Scientist: The target is an Actinomycetes protein with a MarR-type helix-turn-helix domain. Its site is a mostly helical surface mixing acidic and hydrophobic side chains, and our starting design is a 74-residue minibinder.

Target: MKPDEVDALVPRWQEAGLSSSLIATLELGKRISRLHLLFEQAIKAELAELGLTYAEFDVLAALARAPAGRMRPSELAKSLFLTSGGISNVLQRLGSAGYVDREADEGDARSRWVQLTAEGRCMADAALESTAVAYQDVSAGTPEESIRQAADALREVLSHMGRRRYR

Starting binder: LEEIIKDIEEFIEELKDGKKRIKEMREEMIKAGVLKPGGSNKVDDKYVAAVKKRLARRGERLIEKIEEYIEKLQ

Predicted complex (target, then binder):
């Protein structure tokens, strides 16, 4: 197996006296960061061809998955880990592009439902397909078993962290 | 050589798939009332461009592999 860029860091951490337990966590964190960058770059490239930012795609995808095809802005912000100002900006751009609508809510403008327009549904479908291609491109050339093992290992690690994540 | 032939065959299938996906996306848009038969709109144009750019990129990588193989014959 060919050494990766993180392997070059391990001797420095050992020389600095870091415990083997801490070094293992650093290896994990650095490799996760590198993989994230590779996926993010590929996804952004596909989305750029559709004229979408990553955040805009996240909203379209969330609305496409919603059981009733709609969500409140607060639900979107929570689901996507965005501030209320962040979600408001994204929704404004998607509305201007014709991809989302807000249903009238006679009692409370802050409670307005957000839903895909017909054009927005089509764009969401195109974007979901394009991002799937990005995942395939990043993993191309890697043995499927290696991908499976990494996914399973990360699932195991995350199962121990789920209750205490940033909350 | 065998690996190159496999890569060429895969690229041919990707071309066929790209054509099929463009047709299917247009059919979906027409059924949704977003696109008129024989027309175009912004979503359609962007999707077609995205598929074409992806296929072009994969074709360039295939050409690079072929060039590397030819160099090894030297």
């Amino acid at each position: 197996m060919k050494p990766d860029e993180v392997d070059a860091l391990v001797p420095r951490w050992q020389e600095a006296g870091l415990s083997s337990s801490l070094i293992a966590t650093l290896e994990l964190g650095k490799r996760i960061s590198r993989l994230h960058l590779l996926f993010e770059q590929a996804i952004k490239a596909e989305l750029a061809e559709l004229g979408l930012t990553y955040a805009e795609f996240d909203v379209l995808a969330a609305l496409a998955r919603a059981p009733a095809g709609r969500m409140r802005p607060s639900e979107l912000a929570k689901s996507l880990f965005l501030t209320s100002g962040g979600i408001s900006n994204v929704l404004q751009r998607l509305g201007s592009a014709g991809y989302v609508d807000r249903e009238a809510d006679e009692g409370d403008a802050r409670s307005r439902w957000v839903q895909l327009t017909a054009e927005g549904r089509c764009m969401a479908d195109a974007a979901l397909e394009s991002t799937a291609v990005a995942y395939q491109d990043v993993s191309a050339g890697t043995p499927e078993e290696s991908i499976r093992q990494a996914a399973d290992a990360l699932r195991e690690v995350l199962s121990h962290m789920g209750r205490r994540r940033y909350r | 050589l065998e690996e190159i032939i496999k890569d060429i065959e895969e690229f041919i299938e990707e071309l066929k798939d790209g054509k099929k996906r463009i047709k299917e996306m247009r059919e979906e848009m027409i059924k949704a009332g977003v696109l008129k038969p024989g027309g175009s709109n912004k979503v359609d144009d962007k999707y077609v461009a995205a598929v074409k750019k992806r296929l072009a990129r994969r074709g360039e990588r295939l050409i690079e592999k072929i060039e590397e193989y030819i160099e090894k014959l030297q």

Colleague: The structures are models, so every effect on binding is computed rather than measured.

Scientist: The first binder mutation is p.Lys16Glu, in helix 1, where the lysine has no lasting target contact. What happens?

Colleague: Predicted affinity holds level. Glutamate makes no lasting contact either, and the starting design remains our baseline.

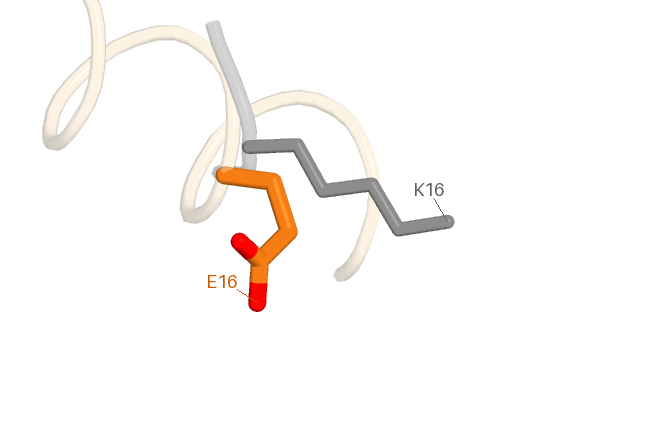
The p.Lys16Glu mutation, old side chain gray and new orange, with no target residue (blue in other close-ups) near enough to draw. Dashes in these pictures mark polar contacts in a single prediction; the description keeps to bonds found in a majority of the models.

Scientist: What about p.Arg21His? That helix 1 arginine lies against target Glu129 and forms a salt bridge with it.

Colleague: It scores alongside the baseline and isn't kept. Histidine hydrogen-bonds to Glu129, and binder Asn41 gains a hydrogen bond to target Glu119, perhaps offsetting the lost bridge.

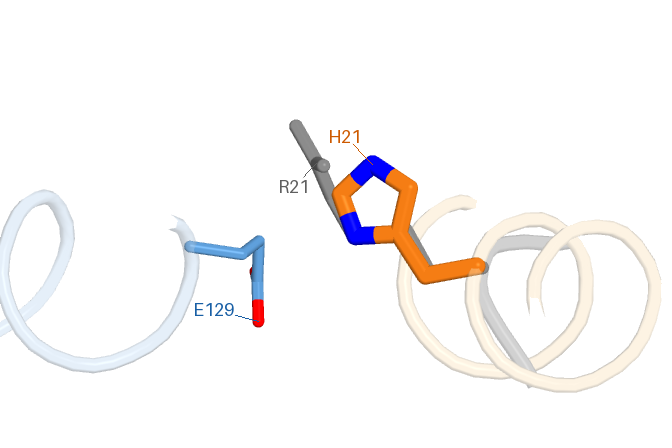
The p.Arg21His mutation beside target Glu129.

Scientist: And p.Asp44Phe, in helix 2, where aspartate has no stable target contact?

Colleague: Predicted affinity rises, making this the baseline. The contacts don't explain it: phenylalanine finds no stable partner either, and binder Met25 loses contact with target Asp125.

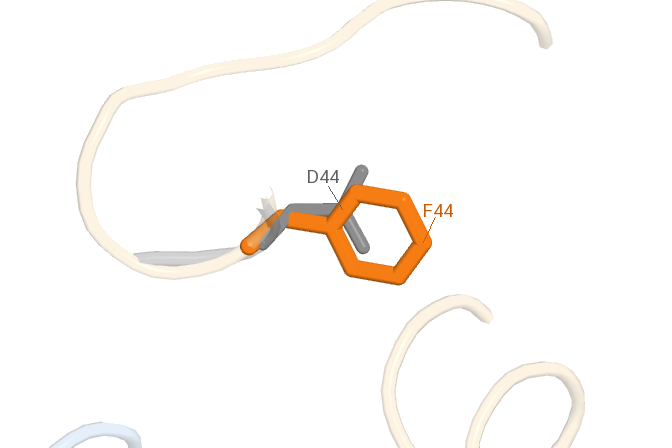
The p.Asp44Phe mutation, with no target residue close enough to show.

Scientist: In helix 2, binder Arg54 bridges to target Glu46 and rests against Val133. How does p.Arg54Thr fare?

Colleague: It scores above the baseline and is carried forward. Threonine hydrogen-bonds to the side chain and backbone of target Glu129. The binder also shifts: its Met25 trades target Ala126 for Arg121, Cys122 and Asp125, its Arg21 loses packing against Glu129, and its Glu28 no longer sits near the like-charged Asp125. The gain may owe as much to this repositioning as to threonine's own bonds.

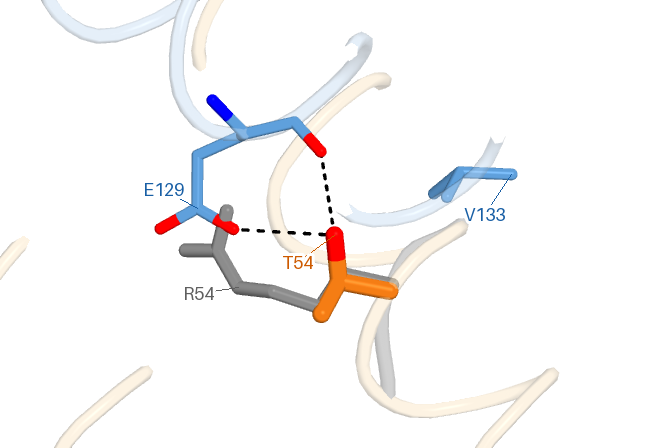
The p.Arg54Thr mutation near target Glu129 and Val133, with the old binder superimposed on the new pose.

Scientist: Take p.Lys53Asn, p.Thr54Tyr and p.Arg61Leu together, all in helix 2. The lysine pairs with target Glu46 and Glu49 and touches Val133, the threonine bonds to Glu129, and the arginine pairs with Asp137.

Colleague: Predicted affinity hardly moves, so the baseline stays. Tyrosine lies against target Ala132, Val133 and Gln136, while asparagine only grazes Glu46 and Val133, and leucine brushes Gln136 and Ala140. New packing may balance the lost polar bonds, but the effects can't be separated.

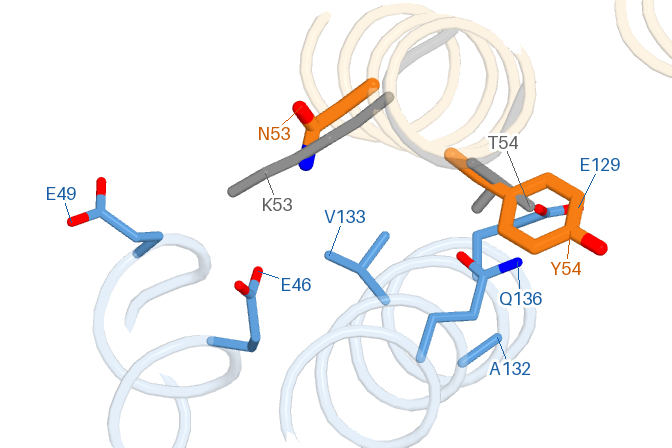
The p.Thr54Tyr and p.Lys53Asn mutations among target Glu46, Glu49, Glu129, Ala132, Val133 and Gln136.

Scientist: What if p.Lys53His alone replaces that lysine bridging target Glu46 and Glu49?

Colleague: It is predicted to impair binding and is dropped. Histidine keeps the contact with target Val133 and hydrogen-bonds to Glu46, but the salt bridges disappear, and binder Met25 loses target Arg121. A shorter, mostly neutral side chain probably suits this acidic spot less well. The accompanying mutations may have masked a similar cost for asparagine.

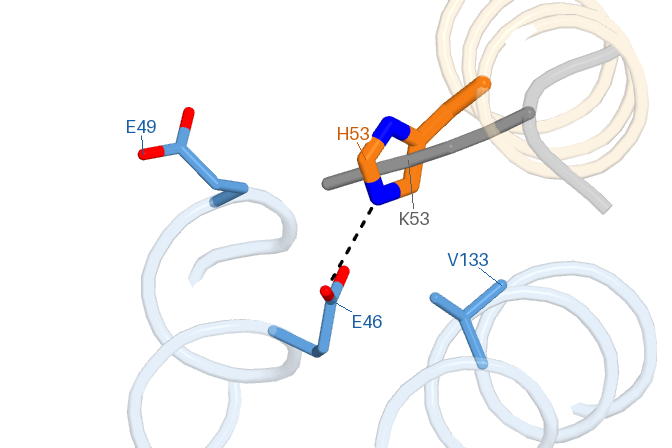
The p.Lys53His mutation with target Glu46, Glu49 and Val133.

Scientist: How about p.Arg61Asn, at the arginine paired with target Asp137?

Colleague: The design scores level with the baseline, which stands. Asparagine has no persistent contact, suggesting that this bridge adds little.

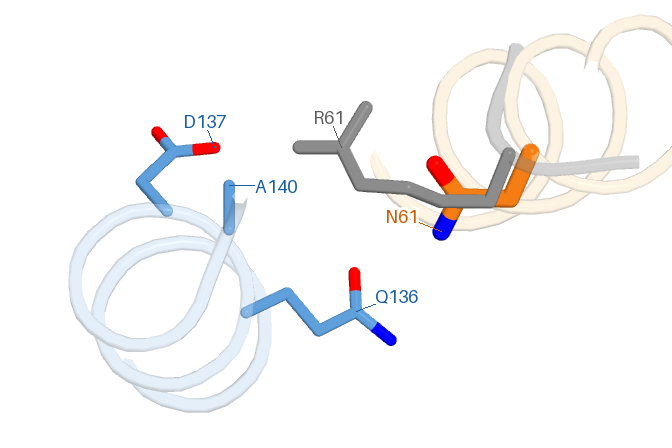
The p.Arg61Asn mutation near target Gln136, Asp137 and Ala140.

Scientist: Back in helix 1, binder Glu28 now has no lasting partner. What does p.Glu28Leu do?

Colleague: Predicted binding is about the same, so glutamate stays. Leucine reaches target Ala118, but that small hydrophobic contact apparently offers no net benefit.

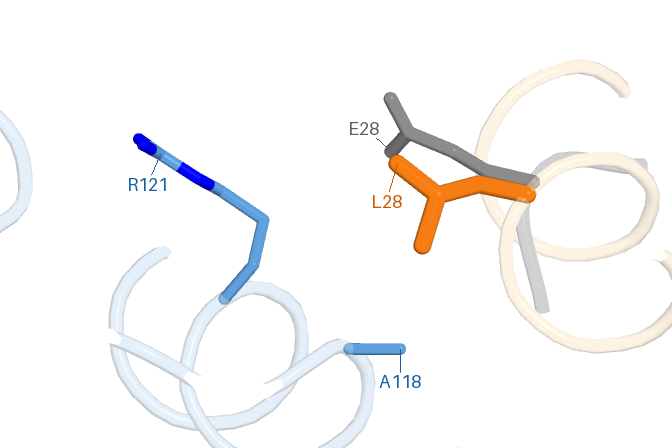
The p.Glu28Leu mutation beside target Ala118 and Arg121.

Scientist: Binder Phe44 now just brushes target Cys122. What comes of p.Phe44Val?

Colleague: Predicted affinity is steady, and phenylalanine is retained. Valine brushes the same cysteine, binder Met29 trades target Glu119 for Ala118, and binder Met25 loses target Arg121. A ring seems unnecessary here, so the earlier gain may reflect replacing aspartate with something uncharged.

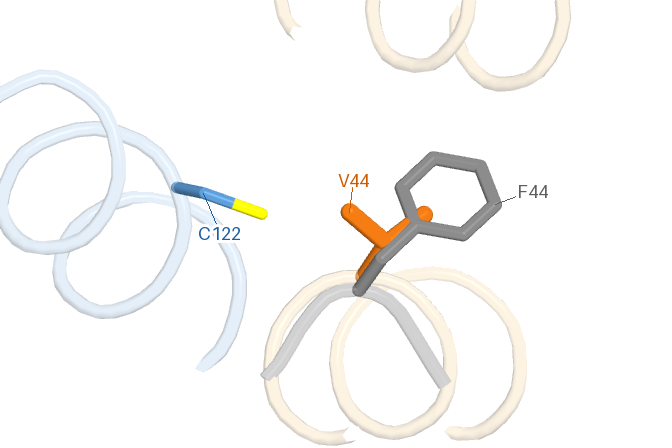
The p.Phe44Val mutation next to target Cys122.

Scientist: Consider p.Arg21Lys with the helix 2 mutations p.Lys46Trp and p.Ala50Ile. Beforehand, the arginine bridges to target Glu129, the lysine touches target Leu50 and hydrogen-bonds to its backbone, and the alanine sits against target Ala126.

Colleague: Predicted affinity falls, and none is kept. The new lysine preserves the bridge, tryptophan contacts target Leu50 and Met123 without the backbone bond, and isoleucine meets target Leu50, Glu129 and Ser130. Binder Thr54 also loses its backbone bond to Glu129. Extra bulk may disturb how the helix sits, though no single mutation can be blamed.

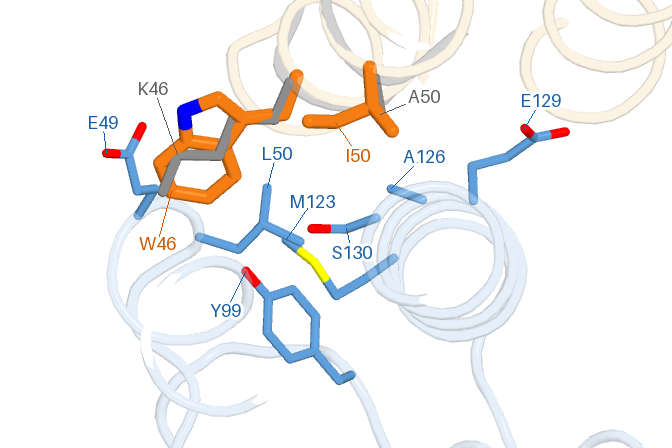
The p.Lys46Trp and p.Ala50Ile mutations amid target Glu49, Leu50, Tyr99, Met123, Ala126, Glu129 and Ser130.

Scientist: And p.Val51Ala, where the helix 2 valine leans on target Glu129?

Colleague: It scores on a par with the baseline and isn't adopted. Alanine still reaches Glu129, so the larger side chain seems dispensable. Binder Val43 and Phe44 gain packing with target Tyr99 and Cys122, respectively.

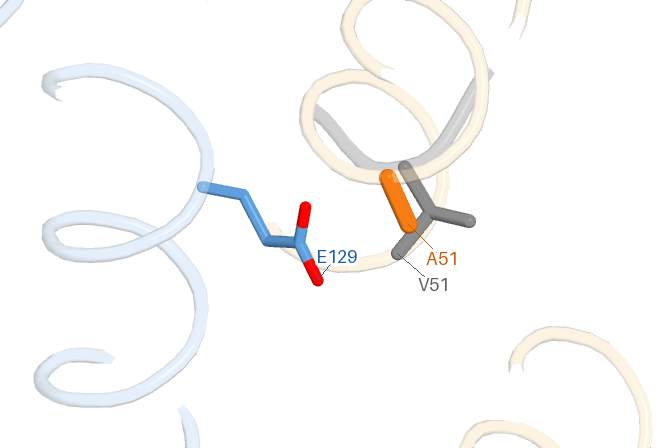
The p.Val51Ala mutation beside target Glu129.

Scientist: Further along, binder Arg57 lies against target Val133 and Asp137, forming a salt bridge with the latter. What about p.Arg57Lys?

Colleague: There is little predicted change, and arginine stays. Lysine keeps the bridge and the Val133 contact, so either positive side chain appears to serve.

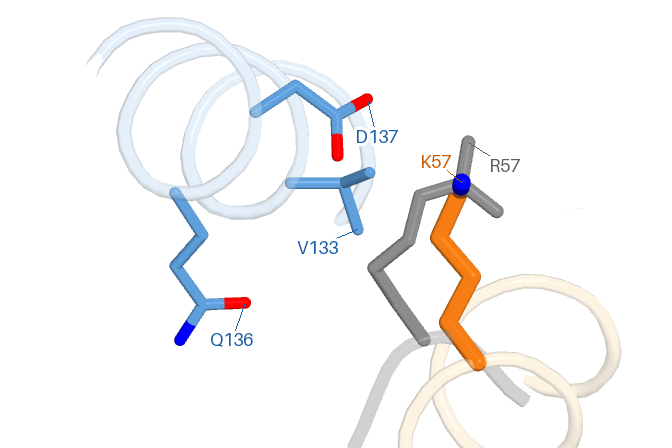
The p.Arg57Lys mutation with target Val133, Gln136 and Asp137.

Scientist: Early in helix 2, binder Val43 sits among target Glu119, Cys122 and Met123. How does p.Val43Phe compare?

Colleague: It scores below the baseline, so valine remains. The ring reaches target Tyr99 but gives up Cys122. Although some packing appears nearby, binder Met29 and Asn41 lose target Glu119, and binder Lys46 loses its backbone bond to target Leu50. Phenylalanine is probably too large to fit without displacing its neighbors.

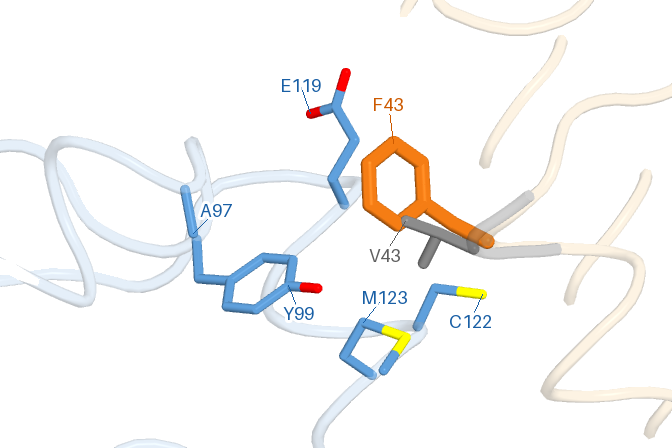
The p.Val43Phe mutation among target Ala97, Tyr99, Glu119, Cys122 and Met123.

Scientist: What follows from p.Lys65Gln, at a helix 2 lysine paired with target Glu144?

Colleague: Predicted affinity is essentially unchanged, and the baseline holds. Glutamine makes no lasting contact. The bridge may be worth little because water competes for charges at an interface's edge.

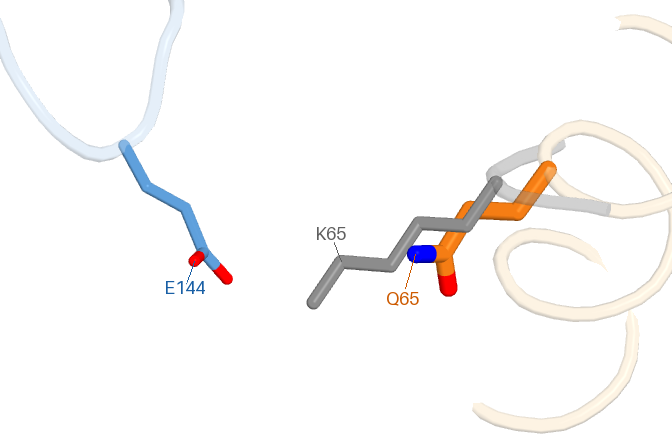
The p.Lys65Gln mutation near target Glu144.

Scientist: Another design combines p.Lys20Arg, p.Lys46Leu and p.Thr54Arg. Binder Lys20, in helix 1, has no stable partner, while its Lys46 touches and hydrogen-bonds to target Leu50, and its Thr54 bonds to target Glu129.

Colleague: Together they are predicted to improve binding, and all enter the baseline. Binder Arg20 has no stable partner either, and leucine keeps the contact with target Leu50. The restored Arg54 now bridges to target Glu129, instead of Glu46, and stretches along Glu129, Ala132 and Val133. This different setting may explain why arginine fits now, though replacing it helped earlier. Leucine's hydrophobic match could also contribute, and neither effect is isolated.

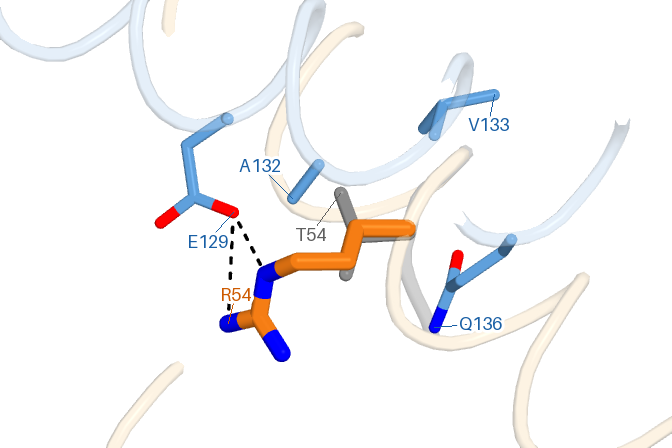
The p.Thr54Arg mutation with target Glu129, Ala132, Val133 and Gln136.

Scientist: On this baseline, binder Arg61 touches target Ala140 as well as bridging to Asp137. What does p.Arg61Asn do here?

Colleague: It again scores about even and isn't kept. Asparagine loses these contacts, but binder Arg57 also pairs with target Asp137 in the baseline, perhaps making this arginine redundant.

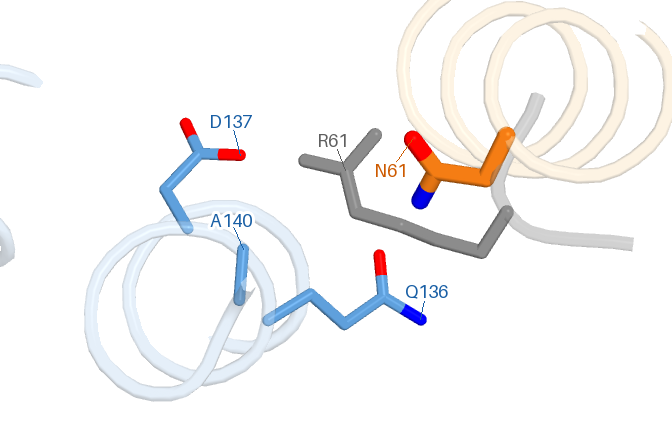
The p.Arg61Asn mutation beside target Gln136, Asp137 and Ala140.

Scientist: What about p.Leu46Met, p.Tyr47Gln and p.Arg54Phe together in helix 2? The leucine touches target Leu50, the tyrosine covers Cys122, Asp125 and Ala126, and the arginine bridges to Glu129 while lying along Ala132 and Val133.

Colleague: Predicted affinity falls, so the baseline stands. Methionine still meets target Leu50, glutamine keeps only Cys122, and phenylalanine contacts Ala132, Val133 and Gln136 but loses Glu129. Binder Met25 loses target Asp125, and gains elsewhere, including a bridge from binder Glu28 to target Arg121, don't compensate. Losing tyrosine's broad surface, arginine's charge or both is a plausible cause.

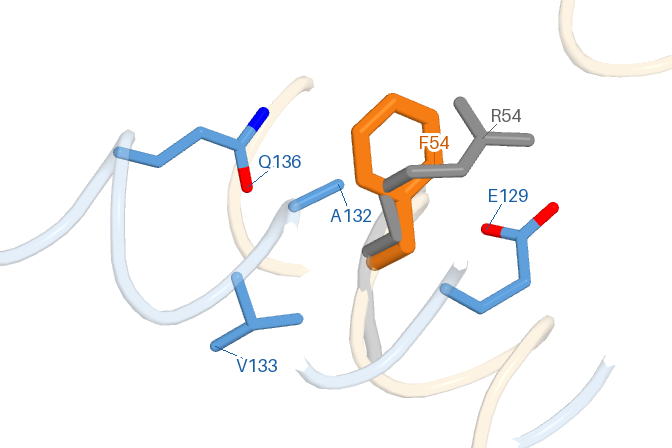
The p.Arg54Phe mutation with target Glu129, Ala132, Val133 and Gln136.

Scientist: Which design is best overall?

Colleague: The one carrying p.Lys20Arg, p.Asp44Phe and p.Lys46Leu, with position 54 back at its original arginine. It scores far above the start, and its interface is predicted with confidence.

Final binder: LEEIIKDIEEFIEELKDGKRRIKEMREEMIKAGVLKPGGSNKVFDLYVAAVKKRLARRGERLIEKIEEYIEKLQ

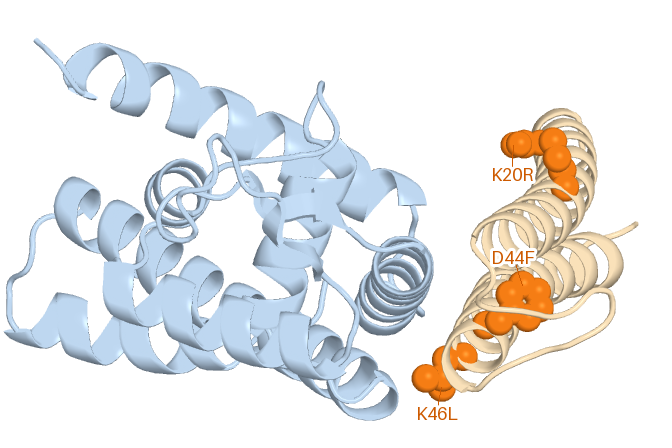
The final complex, with the target pale blue, the binder pale orange and side chains that differ from the start as orange spheres.

Scientist: So what does this target want from a binder?

Colleague: The predictions favor a snug, largely hydrophobic patch beside a run of positive charges. Binder Met25, Met29, Val43 and Tyr47 surround target Cys122, though the methionines are never mutated and the tyrosine changes only in combination. A compact side chain suits binder position 43, and either phenylalanine or valine serves at 44. Binder Leu46 meets target Leu50, and binder Ala50 fits against target Ala126.

For the acidic surface, the predictions favor binder Lys53 facing target Glu46 and Glu49, with arginine or lysine at 57 facing target Asp137. Position 54 depends on context, but both favorable designs that change it have it engaging target Glu129. The bridges from binder positions 21, 61 and 65 appear individually expendable. The models argue against histidine at 53 and a bulky ring at 43. Less certainly, since those mutations come in groups, they also discourage enlarging 46 and 50 together, or giving up both Tyr47's packing and the polar link from position 54.